Substitutions in an antibody Fv against an ArsR family regulator

The target was an ArsR family transcriptional regulator from Betaproteobacteria: MVEMKGITPLETKFNEFVTYFHIIGNMNNKDAIAAFLALGNESRLNVFRLIVQRGDVGITPSELIEKLGIPNATLSYQLKELVTANLLVVERQSRHLIYRPNAALVENLTEFLLDNCCNGKPCSPNQTLMKAIST

The starting Fv, numbered sequentially along each chain, was: VH: DVQLQESGPSLVKPSQTLSLTCSVTGDSDSNDRLSWIRKFPGNRLEYMGYVNSKGNTRYNPSLKSRISITRDTSKNQYYLDLNSVTTEDTATYYCANDDGDYWGQGTLVTVSA VL: DIVLTQSPATLSVTPGNSVSLSCRASQSVFILLHWYQQKSHESPRLLIKYTSFRASGIPSRFSGSGSGTDFTLSINSVETEDFGMYFCQQRFLHPKTFGGGTKLEIK

In silico complex, binder last:
């Protein structure tokens, strides 16, 4: 570590620590952007949607190739991008890799986008109008 | 593991404010949003709202003018205030992490003159 | 608000038999639907997350399926500890509403 002004080993460790906390406790801008960018590709979105259909059962790369008819290398790249973005979880069962959706991330993306919506006030102008009409 | 426990009065008079505390202990990566849910007589559950780690809230619109959910980060406690209660607010009140993995034991609050 | 309609309201079953519980949403909730069990004098217990993922510690006889508006909780070979109330909860739009519940009771 350079002893120069403004940068210390503690500051570097603090920044890593803050990033780690956001991964385990709250969604930050970086994680949200990564997830949206990963889904912003038609081929990758198709892969993700098929995995979602399997839910808890999960799906293997061989099954995905059979259903999508895409090259093995293309699928491997798409799966890597989705896993890196936390949209998938992977489990090894014996000789197989089983991919499942991280549906909790999808909910957390929605909560992230709508956090503090309407500046903390009700976002239902139709309900307010309905109450006024009914009285 | 995370443990939640509700505390507060079991009897509240109409027009008063119902005030409850949720005490949280333990370590969990799912503790971002803390929510309050109530169960009415007749087994109907109502989602009341949450407060998150930034202090932002989201309330059920049916309660918006009466409800306040707050937190004290130094005590790891969360508070529910429900103003201007009526007998229709009689219910068992639960705090839970918003993901639903951890629930307090629940506390029955009766609103009666 | 999204309304969740659970059916039947009460389900009587002999232990060892299998059952299916229905939850229907008034509009699509994607797969963002949880199932809870609540026994007498206990807090709700999360069974199934996001339609089909068993929560930690939940026996494999519980499974969930569906999407959109139609969801099913299946219990294979019901055991005596399974009797109680079952609720679905949607997590697609606020407020995160619950269904009216199904009571599972011994026949």
């Amino acid at each position: 570590m350079v002893e120069m002004k403004g940068i210390t080993p503690l500051e570097t460790k603090f920044n890593e620590f803050v990033t780690y906390f956001h991964i385990i406790g709250n969604m930050n801008n970086k994680d949200a952007i990564a997830a949206f960018l990963a889904l912003g590709n038609e081929s990758r979105l198709n892969v993700f949607r098929l995995i979602v259909q399997r839910g808890d059962v999960g799906i293997t790369p061989s099954e995905l190739i059979e259903k999508l008819g895409i090259p093995n290398a293309t699928l491997s790249y798409q799966l890597k991008e989705l896993v890196t973005a936390n949209l998938l979880v992977v489990e090894r069962q014996s000789r197989h890799l089983i991919y499942r959706p991280n549906a909790a991330l999808v909910e957390n993306l929605t909560e992230f986008l709508l956090d503090n919506c309407c500046n903390g006030k009700p976002c239902s102008p139709n309900q307010t109008l309905m109450k006024a009409i009914s009285t | 593991d995370v443990q939640l426990q509700e505390s507060g009065p079991s009897l509240v008079k109409p027009s008063q404010t119902l005030s409850l505390t949720c005490s949280v202990t333990g370590d969990s990566d799912s503790n971002d949003r803390l929510s309050w849910i109530r169960k009415f007589p007749g087994n109907r559950l109502e989602y009341m709202g949450y407060v998150n780690s930034k202090g932002n809230t989201r309330y059920n619109p049916s309660l918006k003018s009466r409800i306040s959910i707050t937190r004290d980060t130094s005590k790891n406690q969360y508070y529910l205030d429900l103003n201007s209660v009526t007998t229709e607010d009689t219910a068992t009140y639960y705090c839970a992490n918003d993901d639903g993995d951890y629930w307090g034991q629940g506390t029955l609050v009766t609103v009666s003159a | 608000d999204i309304v969740l309609t659970q059916s039947p309201a009460t389900l009587s079953v002999t232990p060892g038999n299998s059952v299916s519980l229905s939850c229907r949403a008034s509009q699509s909730v994607f797969i963002l639907l949880h199932w809870y069990q609540q026994k007498s004098h206990e807090s709700p217990r999360l069974l199934i997350k996001y339609t089909s993922f068993r929560a930690s510690g939940i026996p494999s006889r519980f499974s969930g399926s569906g999407s959109g508006t139609d969801f099913t909780l299946s219990i294979n070979s019901v055991e005596t500890e399974d009797f109680g109330m079952y609720f679905c909860q949607q997590r697609f739009l606020h407020p995160k509403t619950f269904g009216g519940g199904t009571k599972l009771e011994i026949k």

All structures and effects on binding described here were predicted by computer rather than measured.

Heavy Gly100Lys, in CDR-H3, left predicted binding about the same. Neither residue made steady contact with the target. The pose shifted, and heavy Arg33 and Arg58 gained salt bridges to target Glu111 and Asp115, respectively, while heavy Asn52 lost its hydrogen bond to Asp115. Glycine was kept.

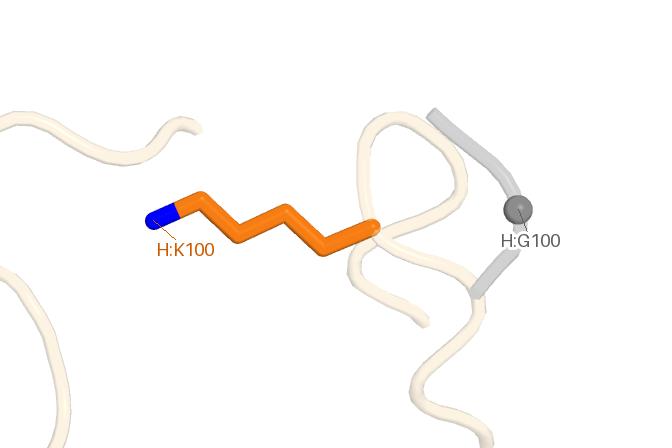
Heavy Gly100Lys, with the old residue in gray and the new in orange; target residues, blue in the close-ups, are too distant to appear here. These views use one predicted model apiece and draw its polar contacts as dashes; some don't hold up in repeat predictions, and the text doesn't count them.

Light Arg54Lys, in CDR-L2, made no appreciable difference to the modelled interaction. The substitution preserved the positive charge at a position where neither side chain steadily engaged the target, and it was not carried forward.

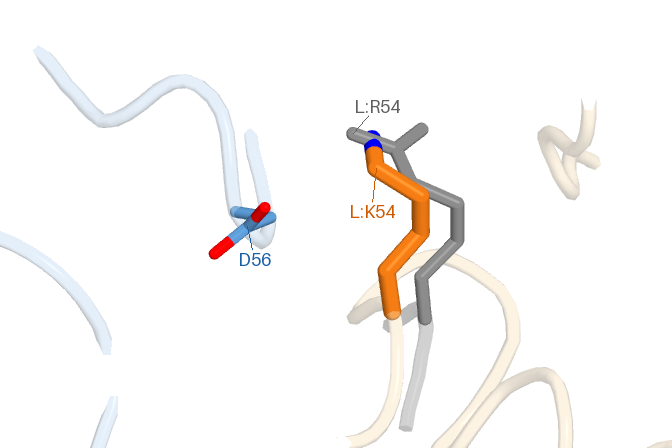
Light Arg54Lys near target Asp56.

With heavy Asp32Leu, in CDR-H1, the Fv was predicted to bind more tightly. The aspartate had only grazed target Gly25 and Asn26, and the leucine had no lasting contact, so the benefit was probably indirect. In a shifted pose, heavy Arg33 stopped packing against target Glu111 and formed hydrogen bonds to Asn108 and the Gly25 backbone. Heavy Thr57 also gained a backbone hydrogen bond with target Asn116. This variant became the best design so far.

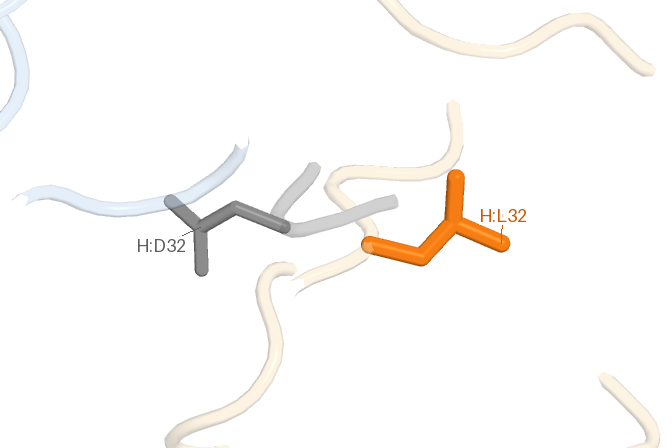
Heavy Asp32Leu, with no target residue near enough to be drawn.

Light Leu32Lys, in CDR-L1, made the modelled interaction far weaker. The leucine had rested against Ala103 and Glu107 on a target helix, and the variant could not be placed reliably. Although lysine might seem a natural partner for Glu107, this snug position probably suited a nonpolar side chain better than a charge. Leucine stayed.

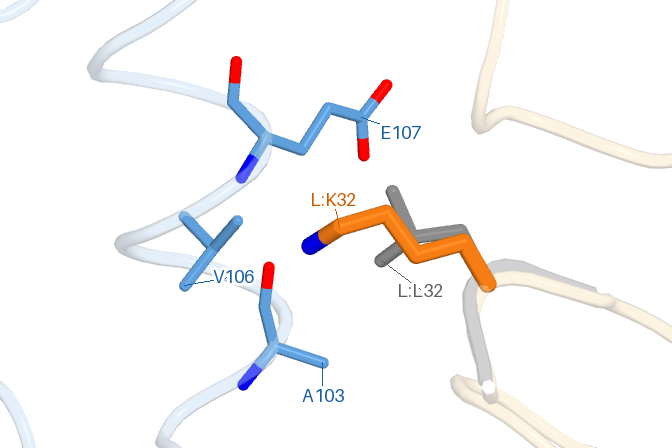
Light Leu32Lys, laid onto the earlier pose beside target Ala103, Val106 and Glu107.

The heavy Arg33Thr variant, in CDR-H1, was predicted to bind much more weakly and was discarded. Arginine's hydrogen bonds to target Gly25 and Asn108 gave way to one from threonine to Asn26. The pose moved, costing the packing of heavy Tyr50 on target Glu111 and the backbone bond of heavy Thr57. Threonine may have been too small to fill the space left by arginine.

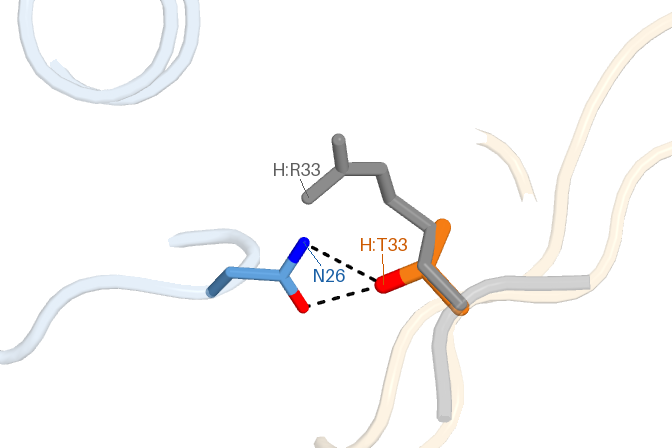
Heavy Arg33Thr beside target Asn26.

Predicted binding was essentially unchanged by heavy Arg58Leu, in CDR-H2. Arginine had formed a salt bridge with target Glu111 and lain against Leu114 and Asp115, whereas leucine made no steady contact. The shifted pose also relieved a close approach of like charges, heavy Asp98 and target Glu107, which may have offset the loss. Arginine was retained, though its salt bridge appeared dispensable.

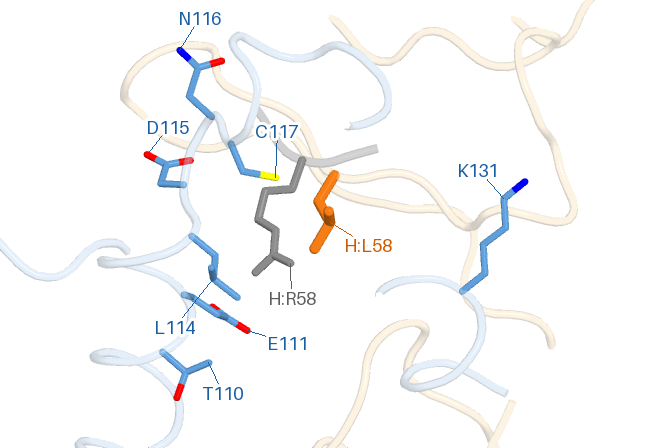
Heavy Arg58Leu near target Glu111, Leu114 and Asp115.

Light Phe30Arg, in CDR-L1, sharply weakened the modelled interaction and was dropped. The phenyl ring had sat against target Val52 and Pro101, and with arginine no dependable pose emerged. This nonpolar patch probably offered little to compensate for burying a charged group.

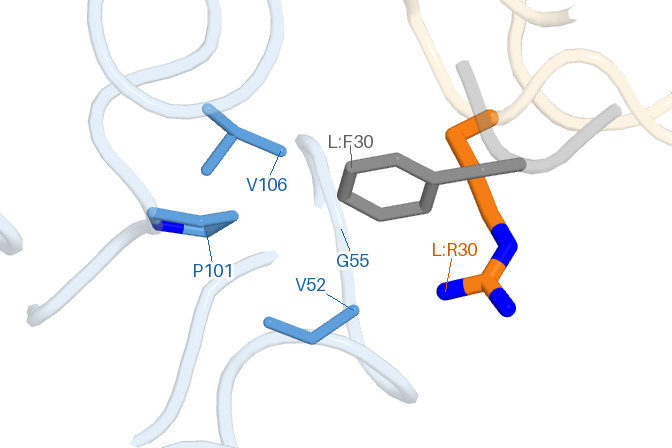
Light Phe30Arg with target Val52, Gly55, Pro101 and Val106.

Light Ser52Lys, in CDR-L2, was predicted to bind about as tightly as the best design so far. Serine had hydrogen-bonded to target Asp56. In a shifted pose, lysine lay against that residue and bonded to its backbone, but also came close to the positively charged target Arg100. These effects may have cancelled, and serine was kept.

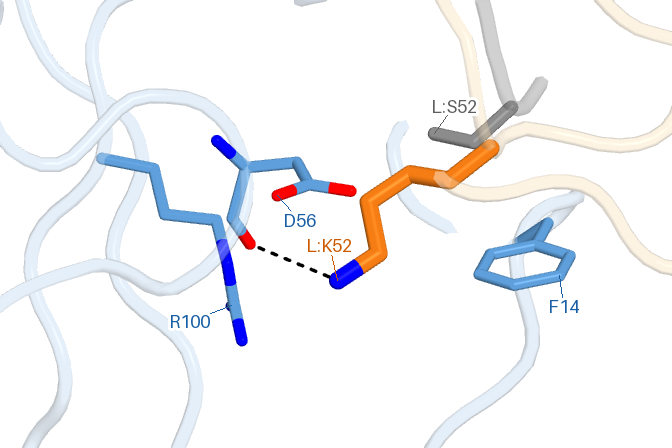
Light Ser52Lys with target Phe14, Asp56 and Arg100.

Heavy Arg33Tyr left the modelled interaction about as strong as before and was not adopted. In place of arginine's hydrogen bonds, tyrosine packed against target Gly25 and Asn26 and bonded to Asn26. Threonine had also bonded to Asn26, and both variants had lost the heavy Thr57 backbone bond, so the difference between them more likely lay in size. Position 33 seemed to need bulk or reach more than positive charge.

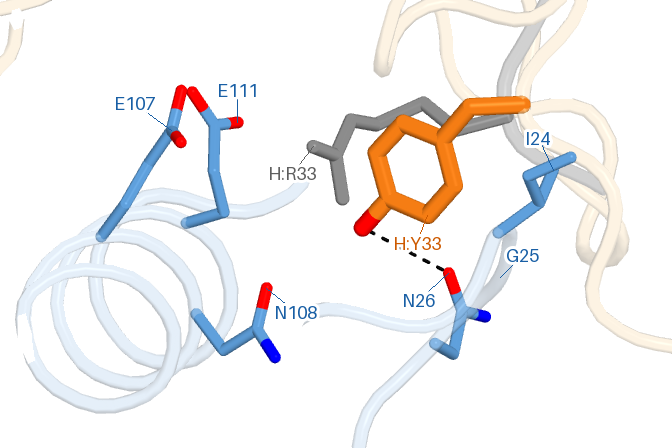
Heavy Arg33Tyr with target Gly25, Asn26, Asn108 and Glu111.

Light Ile31Leu, in CDR-L1, made the modelled interaction stronger. Leucine preserved isoleucine's contacts with target Gly55, Asp56 and Ala103 and also reached Pro101, while neighboring light Phe30 extended its packing to target Ala103 and Val106. Moving the side chain's branch point outward apparently improved the nonpolar fit, enough to outweigh the loss of polar contacts from heavy Arg33, Thr57 and Arg58. This variant, which also carried heavy Asp32Leu, became the best design so far.

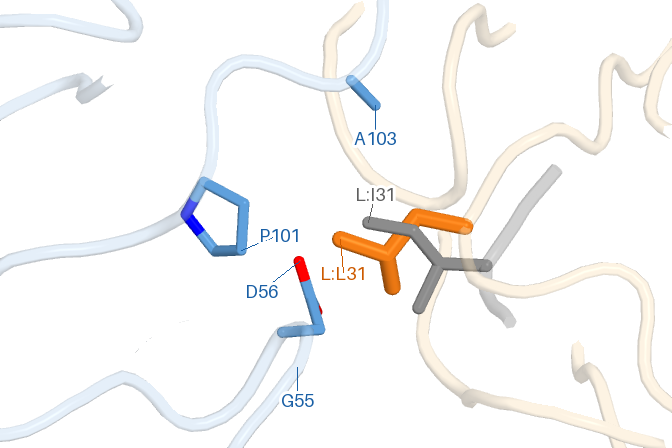
Light Ile31Leu with target Gly55, Asp56, Pro101 and Ala103.

Light Phe53Leu, in CDR-L2, had little effect on predicted binding. Phenylalanine had leaned on target Phe21, and leucine met Val18 instead. One hydrophobic contact seemed to serve as well as the other, and phenylalanine remained.

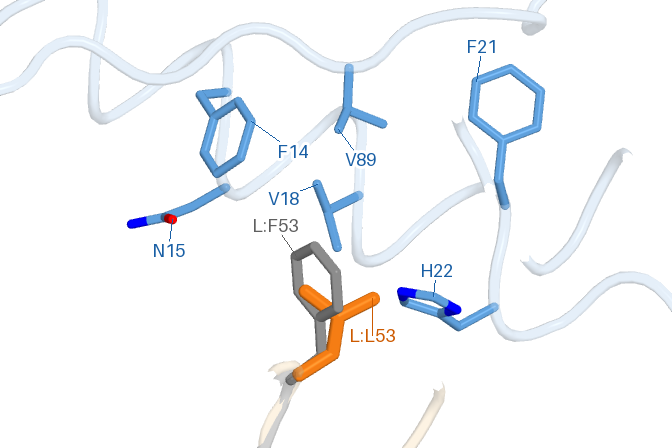
Light Phe53Leu near target Val18 and Phe21.

The modelled interaction held steady with heavy Asp99Ser, in CDR-H3. Aspartate had hydrogen-bonded to the backbone of target Ile24, whereas serine only brushed Ile23 and Ile24. Heavy Arg58 regained its salt bridge with target Glu111, possibly making up the difference. The substitution was not kept.

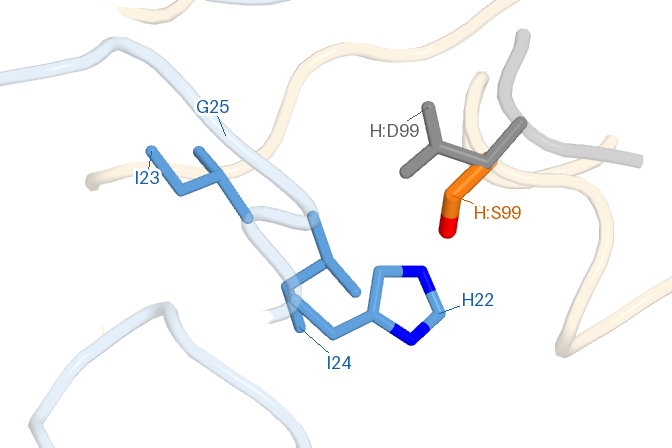
Heavy Asp99Ser beside target Ile23 and Ile24.

With light Phe30Tyr, the Fv was predicted to bind more weakly. Tyrosine still touched target Val52 and Pro101 but lost phenylalanine's contacts with Ala103 and Val106, and heavy Asp98 again approached the like-charged target Glu107. Together with the arginine result, this suggested that the patch disfavored polar groups, even a hydroxyl on the same ring. Phenylalanine stayed.

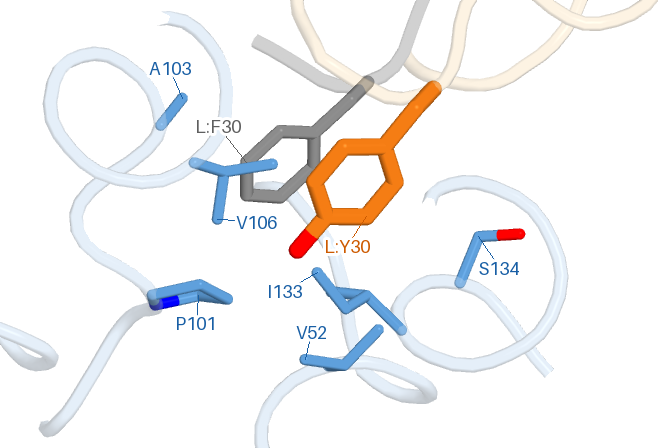
Light Phe30Tyr with target Val52, Pro101, Ala103 and Val106.

Light Tyr50Leu, in CDR-L2, was predicted to bind far more weakly and was rejected. Tyrosine had covered target Ala103, Ala104 and Glu107 and hydrogen-bonded to Glu107, and no trustworthy pose was found without it. Leucine lacks both the broad ring and the hydroxyl, and this variant could not show which mattered more.

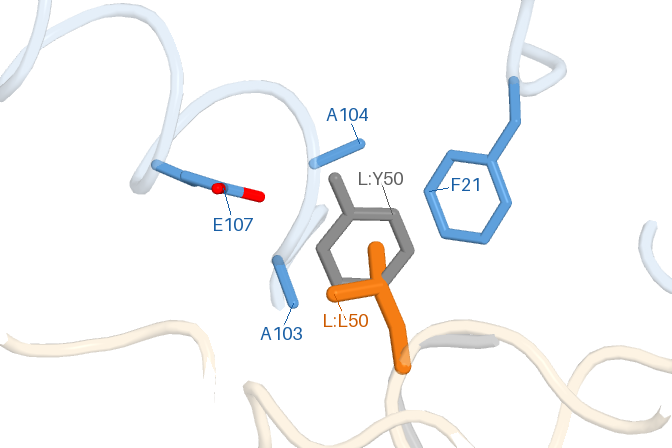
Light Tyr50Leu, laid onto the earlier pose beside target Phe21, Ala103, Ala104 and Glu107.

The best design overall combined heavy Asp32Leu with light Ile31Leu. It was predicted to bind far more tightly than the starting Fv, with moderate confidence in the modelled interface. Its sequence was: VH: DVQLQESGPSLVKPSQTLSLTCSVTGDSDSNLRLSWIRKFPGNRLEYMGYVNSKGNTRYNPSLKSRISITRDTSKNQYYLDLNSVTTEDTATYYCANDDGDYWGQGTLVTVSA VL: DIVLTQSPATLSVTPGNSVSLSCRASQSVFLLLHWYQQKSHESPRLLIKYTSFRASGIPSRFSGSGSGTDFTLSINSVETEDFGMYFCQQRFLHPKTFGGGTKLEIK

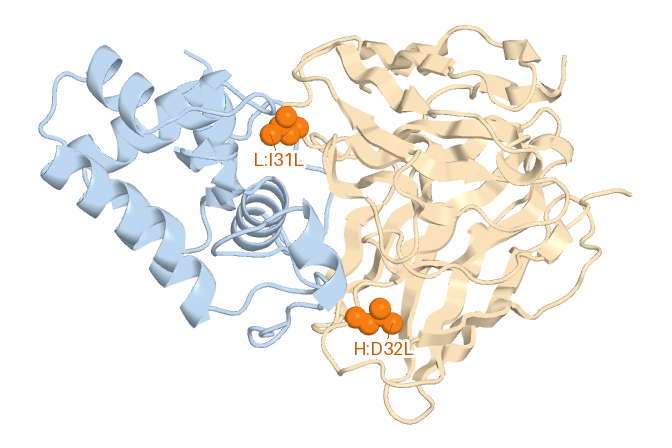
The final complex, with the target in pale blue, the Fv in pale orange and the substituted side chains as orange spheres.

Against this target, the predictions favor close nonpolar packing by the light chain: Phe30 over target Val52, Pro101, Ala103 and Val106, Leu31 beside it, and Leu32 against Ala103 and Glu107. They also favor light Tyr50, which combines a flat ring with a hydrogen bond to Glu107. Polar partners complete the modelled interface, with light Arg91 and Lys96 at target Glu107, heavy Tyr50 and light His94 at Glu111, and heavy Asn52 and Asn56 at Asp115, although none of these was varied.

In the heavy chain, the predictions prefer leucine to aspartate at 32 and a large side chain at 33. Heavy 58, 99 and 100 and light 52, 53 and 54 tolerated the substitutions tried. The changes to avoid are polar or charged groups at light 30, lysine at light 32, leucine at light 50 and a small residue such as threonine at heavy 33.